Researcher: The target is a 3D domain-containing protein from Thermaceae, possibly just one domain of it: MRWMRTLALLTLAVALPLGVQASGPEVLVLKATAYTSSVRETDSTPFVTATGARTRFGIIAVSRDLLGSDLPYGSKVKIEDLGEWRTGRGKGRFDAMLKDVVFVVEDTMHKRKRQQIDVWMPDRSLALKWGVRRVRITVLQRGR

The starting design is a 64-residue helical minibinder: MTEEERITEYQAILAKFLISEEPFTEKDKEKFERIYEEWKNNPKVREYISESMMEKLGKKIYGQ

Predicted complex (target, then binder):
Amino acid sequence: MRWMRTLALLTLAVALPLGVQASGPEVLVLKATAYTSSVRETDSTPFVTATGARTRFGIIAVSRDLLGSDLPYGSKVKIEDLGEWRTGRGKGRFDAMLKDVVFVVEDTMHKRKRQQIDVWMPDRSLALKWGVRRVRITVLQRGR
Amino acid sequence: MTEEERITEYQAILAKFLISEEPFTEKDKEKFERIYEEWKNNPKVREYISESMMEKLGKKIYGQ
Repeated sequence: MRWMRTLALLTLAVALPLGVQASGPEVLVLKATAYTSSVRETDSTPFVTATGARTRFGIIAVSRDLLGSDLPYGSKVKIEDLGEWRTGRGKGRFDAMLKDVVFVVEDTMHKRKRQQIDVWMPDRSLALKWGVRRVRITVLQRGR
Repeated sequence: MTEEERITEYQAILAKFLISEEPFTEKDKEKFERIYEEWKNNPKVREYISESMMEKLGKKIYGQ
């Protein structure tokens, strides 16, 4: 009755770290702008993102260099407000909005942009108040 | 207005309340109470608006 247990334990303890690279939580500091999908604001793309998702708060667009490296589509991140890009003033002003949201990379920015993100805002006045900020990005889950 | 568009409008209203530095009006309180009522009764709204956010707003709007 116990003879079966002596055989099963010896064969599966191999090769656990087979090319798996351990990655700790990746943290980036980036420029962040904001955008909306208001019909009055733009006549460009519809309310559908590059991945086919509907635009909503909780979505970010990222520059193409980031899409190909640190923040591919489907990446899940936390965003912290480090203040105005040039001055550092107003650090944390937007953290009340950001703190309880896990943002998902679902869109791309114009091809000229590098090392930055664009935060979708539900209202134009919020996007204007956001302006251009420095943000800390913590990658919770890297996408595809 | 679709359900998703309504939820987006709620997120805009609540976000503005979260960052506001001015006293809340009676109209602001009415808006919050309408959103809170749907939030309580609609699981789809709760997918986009957390209990933590609603509690934080309640304290800010009424606890001042």

What is the site like?

Modeller: The target offers nonpolar side chains, including Phe57, Phe94, Met97, Pro122 and Leu126, alongside charged ones such as Asp100, Asp123 and Lys129. Every structure and binding effect I describe is computed, not measured. The starting design, our first running best, has no reliable placement on the target.

Researcher: Is the binder mutant Ile19Val worse at binding than the running best?

Modeller: Yes, predicted worse. Valine shortens this first-helix side chain by one carbon, perhaps giving up useful nonpolar surface, but neither design is placed firmly enough to tell.

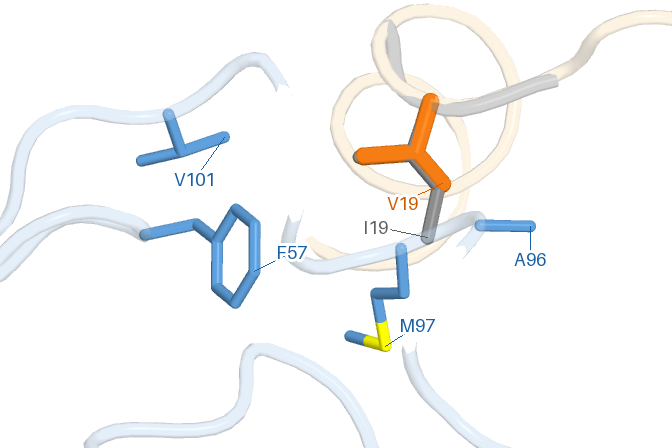
Ile19Val with target Phe57, Ala96 and Met97, the old binder overlaid on the new pose; the old side chain is gray, the new one orange and target residues blue. Here and below, any dashes link polar atoms that lie close in one sampled model; some don't hold up in repeat predictions, and the text doesn't count them.

Researcher: Might Ser52His be expected to bind more poorly?

Modeller: No; binding should be similar. A ring replaces a small hydroxyl in the binder's fourth helix, and the pose stays uncertain.

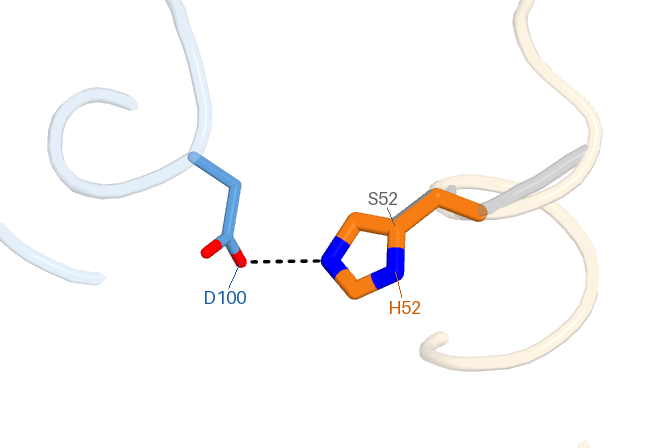
Ser52His in overlay, with target Asp100.

Researcher: Is Glu5Lys predicted to be the better binder?

Modeller: No, predicted comparable. Reversing this charge early in the first helix seems to matter little, and no dependable contacts emerge.

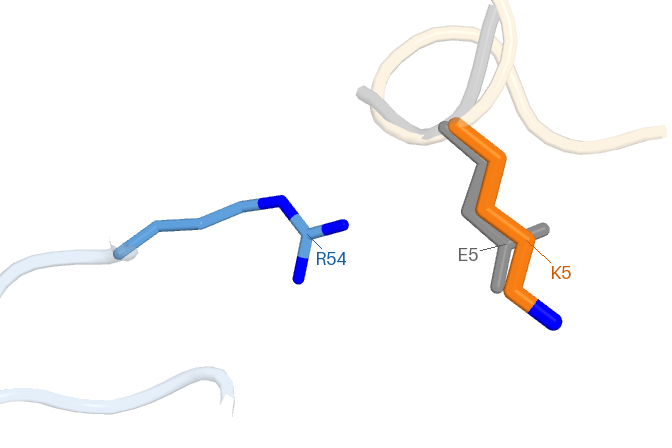
Glu5Lys in overlay, with target Arg54.

Researcher: If Leu18Thr were made, would binding suffer?

Modeller: Yes, predicted binding suffers. Threonine is smaller, more polar and less suited to a helix than leucine. Without a settled pose, I can't separate those effects.

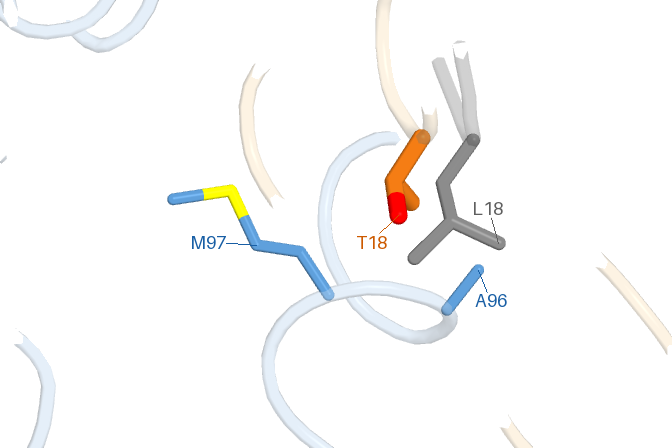
Leu18Thr with target Ala96 and Met97.

Researcher: Is Lys16Asn worse at binding than the running best?

Modeller: No, they're modelled as comparable. Contacts are unresolved, but the starting design apparently tolerates losing this positive charge from its first helix.

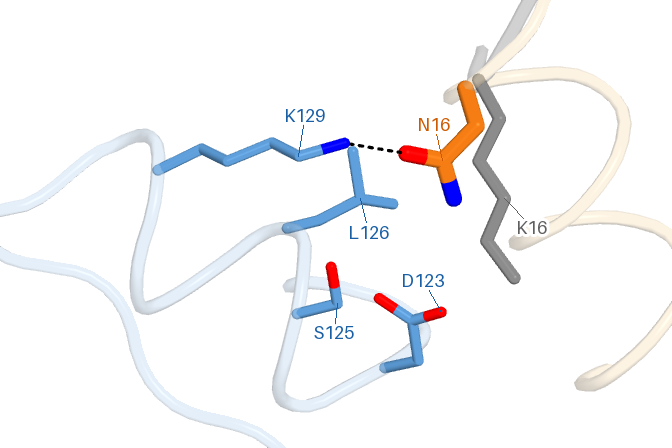
Lys16Asn with target Asp123, Leu126 and Lys129.

Researcher: Might Gln11His bind the target more poorly?

Modeller: Yes, poorer binding is expected. A flexible amide in the first helix becomes a stiffer ring, with no trustworthy contacts to explain the loss.

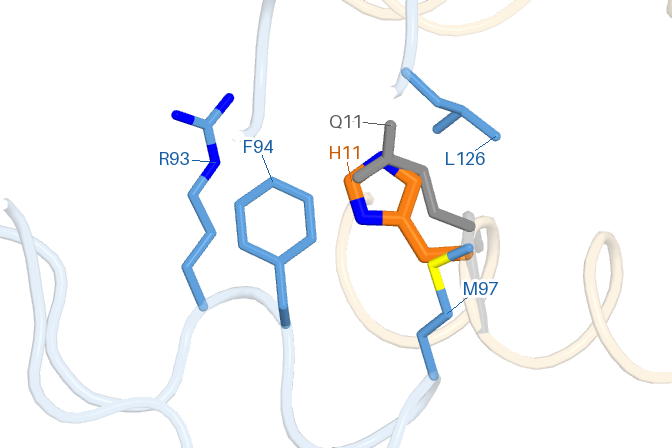
Gln11His in overlay, with target Phe94, Met97 and Leu126.

Researcher: Is Ile19Tyr predicted to be the better binder?

Modeller: No, predicted worse. Both smaller valine and larger, more polar tyrosine lose ground, suggesting that isoleucine's size and shape matter, though the placement remains unclear.

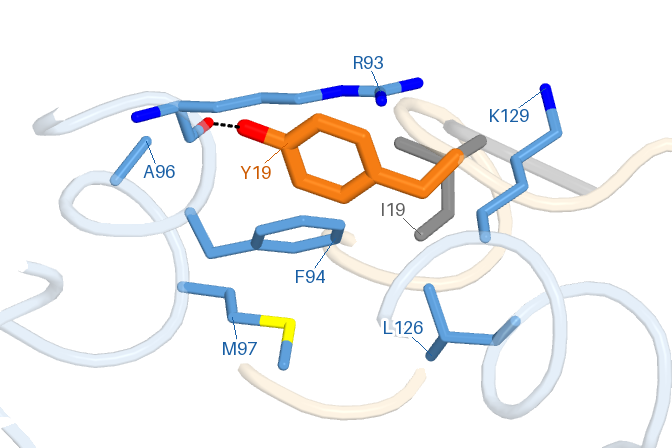
Ile19Tyr in overlay, with target Phe94, Leu126 and Lys129.

Researcher: Would binding suffer with Glu4Asp?

Modeller: No, it's expected to hold steady. The change shortens a first-helix side chain while keeping its negative charge, and leaves the pose unresolved.

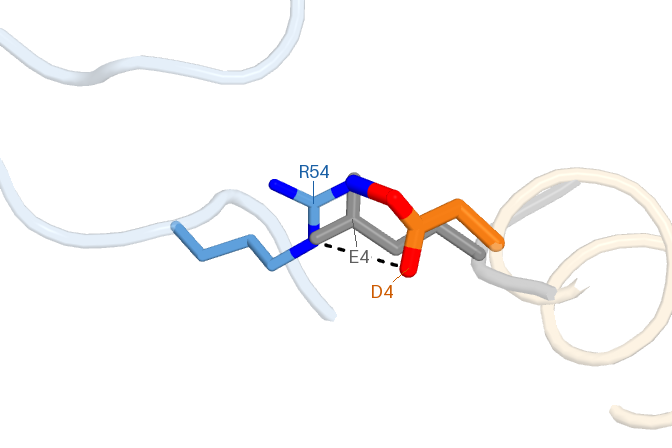
Glu4Asp in overlay, with target Arg54.

Researcher: Is Ala12Arg worse at binding than the running best?

Modeller: Yes, computed to be worse. A long, charged side chain replaces a methyl group in the first helix. Bulk could be the trouble, but neither design has a dependable interface to inspect.

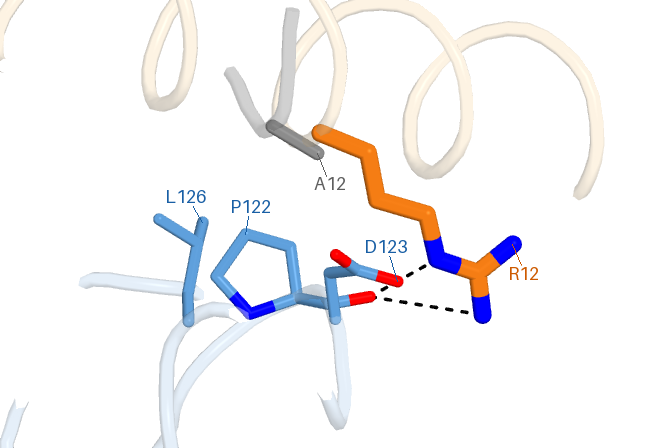
Ala12Arg with target Pro122, Asp123 and Leu126.

Researcher: Might Leu18Arg bind more poorly?

Modeller: Yes, poorer binding is expected. Arginine suits helices better than threonine does, so lost nonpolar character is the likelier common cause. That inference rests on chemistry, since the contacts are uncertain.

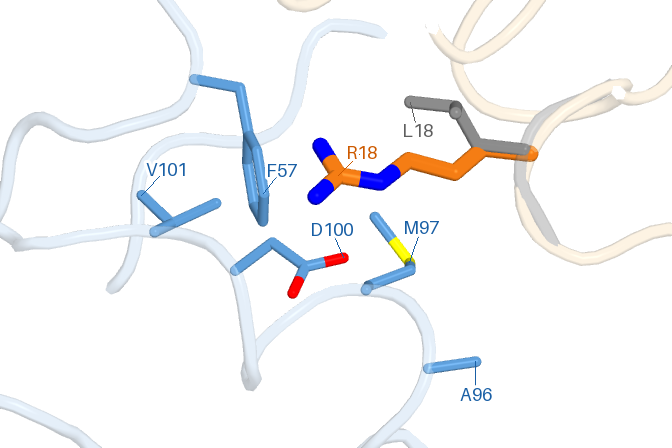
Leu18Arg in overlay, with target Ala96, Met97 and Asp100.

Researcher: Is Ala12Tyr predicted to bind better?

Modeller: No, predicted worse, again without a clear pose. Tyrosine is uncharged but shares arginine's bulk, which points toward a size limit.

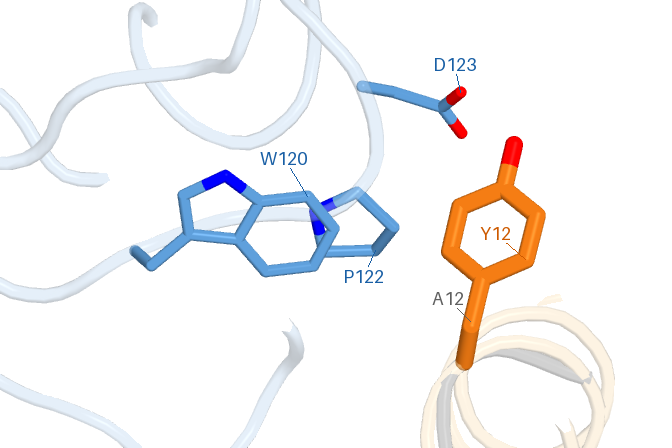
Ala12Tyr in overlay, with target Trp120, Pro122 and Asp123.

Researcher: If Gln11Asn were made, would binding suffer?

Modeller: Yes, modelled binding suffers. The amide survives on a shorter side chain. Taken with histidine, this suggests that glutamine's reach or flexibility helps, though no firm contact confirms it.

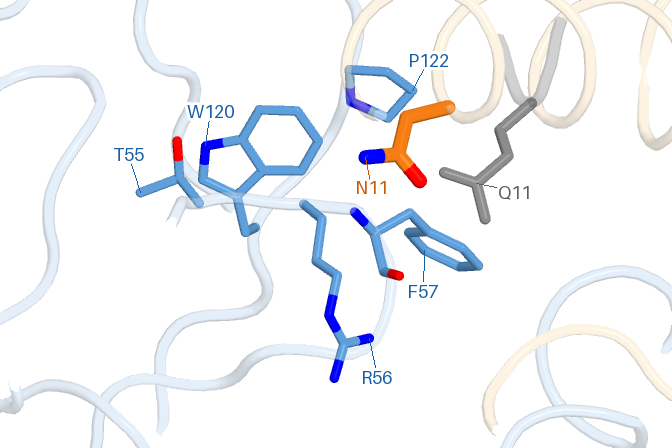
Gln11Asn with target Phe57, Trp120 and Pro122.

Researcher: Is Ala12Pro worse at binding than the running best?

Modeller: Yes, predicted worse. The interface is undefined, but proline lacks the backbone hydrogen used in helical hydrogen bonds and may distort the first helix.

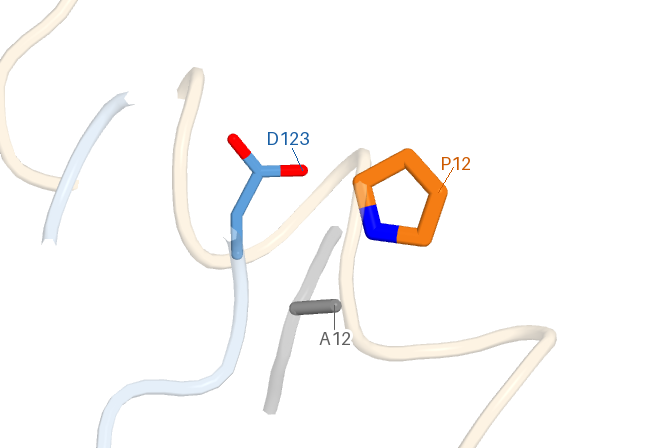
Ala12Pro in overlay, with target Asp123.

Researcher: Might Lys16Glu bind more poorly?

Modeller: Yes, poorer binding is expected. Since neutral asparagine is tolerated, gaining a negative charge seems costlier than losing a positive one. Repulsion is plausible, though the uncertain pose identifies no partner.

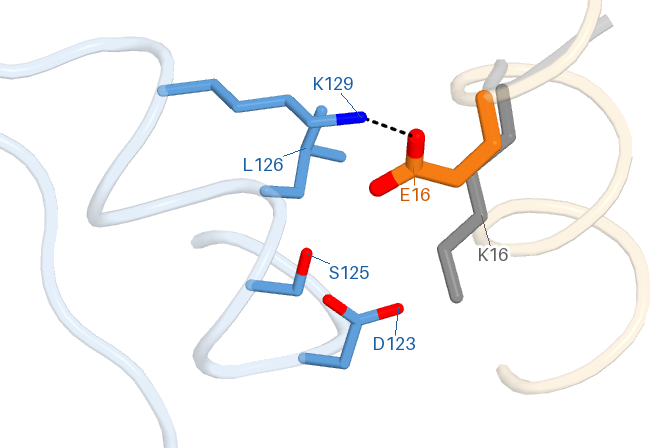
Lys16Glu with target Asp123, Leu126 and Lys129.

Researcher: Is Leu18Lys predicted to be the better binder?

Modeller: No, predicted worse, so the starting design remains the running best. Even without reliable contacts, threonine, arginine and lysine together suggest that this position prefers a hydrophobic side chain.

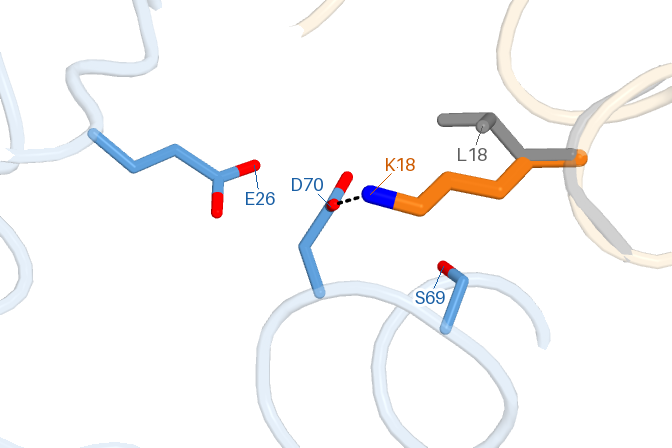
Leu18Lys in overlay, with target Glu26, Ser69 and Asp70.

Researcher: If Ala15Phe were made, would binding suffer?

Modeller: No, predicted binding improves greatly, and this mutant becomes the running best. With alanine, the binder has no definite placement. Now it has one, with Phe15 reaching from the first helix to lie against the target's Phe57, Met97, Pro122 and Leu126. A broad aromatic ring can cover that nonpolar patch as a methyl group cannot, so it probably anchors the helix.

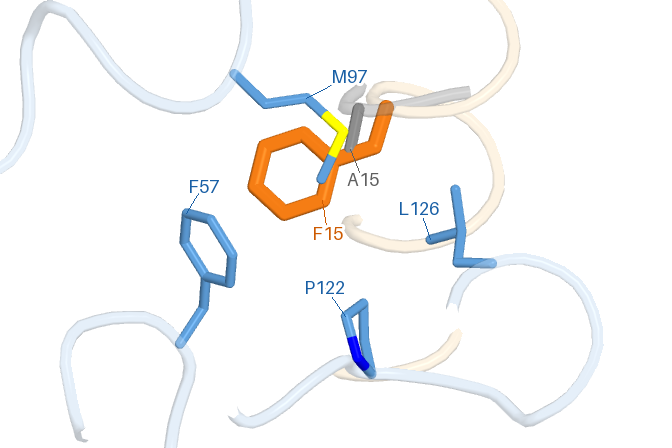
Ala15Phe with target Phe57, Met97, Pro122 and Leu126.

Researcher: With Phe15 carried forward, is Glu47Ser worse at binding than the running best?

Modeller: No, they're predicted comparable. Glu47, in the binder's third helix, only grazes the target's Arg56, and serine makes no lasting contact. Despite the opposite charges, that encounter seems to contribute little. The change isn't kept.

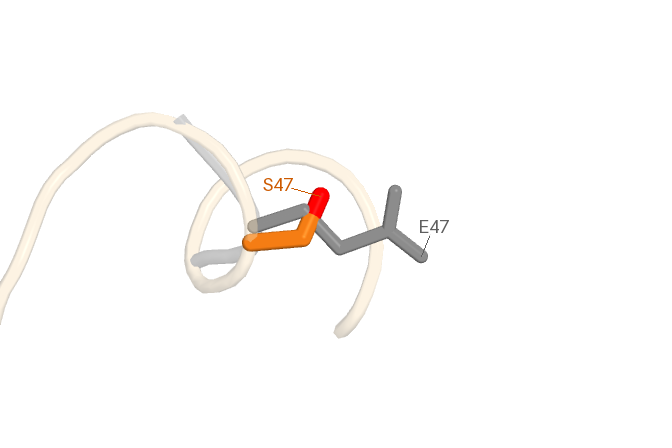
Glu47Ser, with no target residue near enough to draw.

Researcher: Might Ala12Leu bind more poorly?

Modeller: Yes, far poorer binding is expected. In the running best, Ala12 nestles against the target's Pro122 and Asp123; with leucine, the binder loses its well-defined pose. The helix probably lies too close to the target here for a larger group. That also fits arginine and tyrosine, while proline may add backbone strain. Alanine stays.

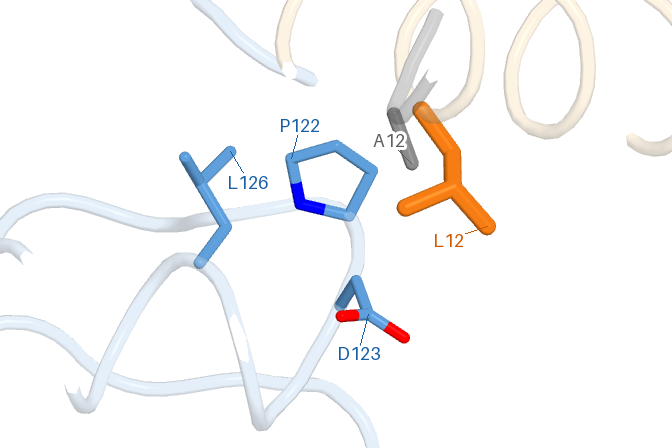
Ala12Leu with target Pro122, Asp123 and Leu126.

Researcher: Is Met53Val predicted to be the better binder?

Modeller: Yes, predicted far better, and it becomes the running best. Met53, in the binder's fourth helix, has no persistent contact with the target, and valine merely brushes the target's Ala96, which hardly explains so large a gain.

Other contacts shift, however. The binder's Ile19 leaves target Met97 to rest against Leu126 and Lys129. The target's Asp100 gains a hydrogen bond from binder Ser50 and loses its salt bridge with binder Lys56. I infer that the shorter, branched side chain lets the binder settle differently against the site.

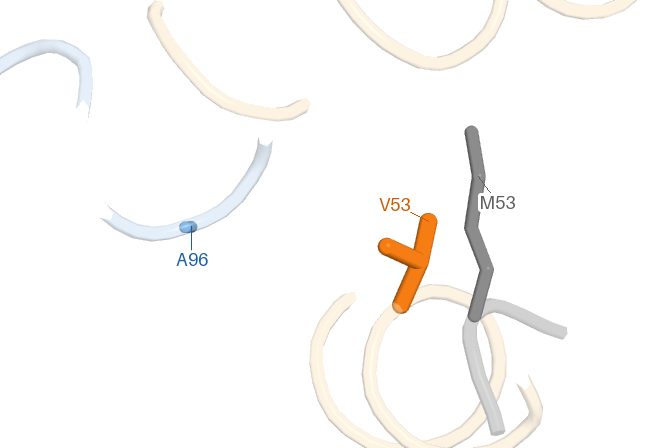
Met53Val with target Ala96.

Researcher: Which design is best overall?

Modeller: The one carrying Ala15Phe and Met53Val, which has a confidently modelled interface and is predicted to bind far better than the start: MTEEERITEYQAILFKFLISEEPFTEKDKEKFERIYEEWKNNPKVREYISESVMEKLGKKIYGQ

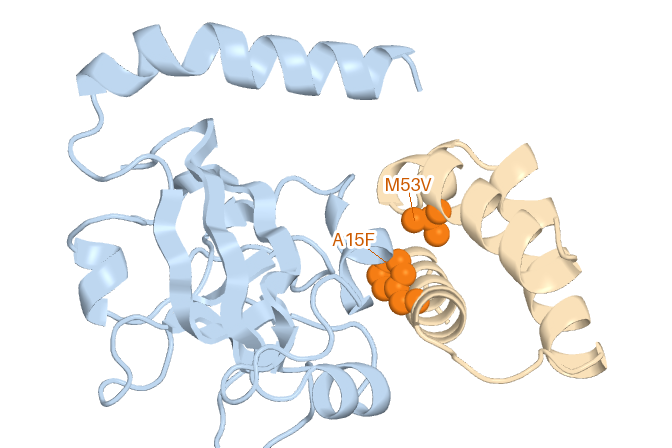
The final complex, with the target pale blue, the binder pale orange and the side chains changed by Ala15Phe and Met53Val as orange spheres.

Researcher: What does this target want from a binder?

Modeller: The predictions favor a helix with a hydrophobic face, built around a large aromatic residue, Phe15, against the target's Phe57, Met97, Pro122 and Leu126. Beside it, binder Leu18 covers target Ala96 and Met97, while binder Ile19 meets target Phe94, Leu126 and Lys129. The binder's Thr8, Gln11 and Ala12 gather around target Pro122, with glutamine preferred at 11 and little alanine at 12.

Polar contacts complete the interface. Binder Lys16 forms a salt bridge with target Asp123, which may explain why glutamate fares poorly there, although asparagine is tolerated. Binder Ser50 hydrogen-bonds to target Asp100, and binder Ser52 to target Lys99 and Asp100. Nearby, compact valine is favored over methionine at binder position 53, probably through an indirect effect.

The predictions argue against bulk or proline at binder position 12, polar or charged residues at 18, negative charge at 16, histidine or asparagine at 11, and valine or tyrosine at 19. Apart from Ala12Leu, those warnings come from mutants without a reliable pose, so their structural explanations remain tentative.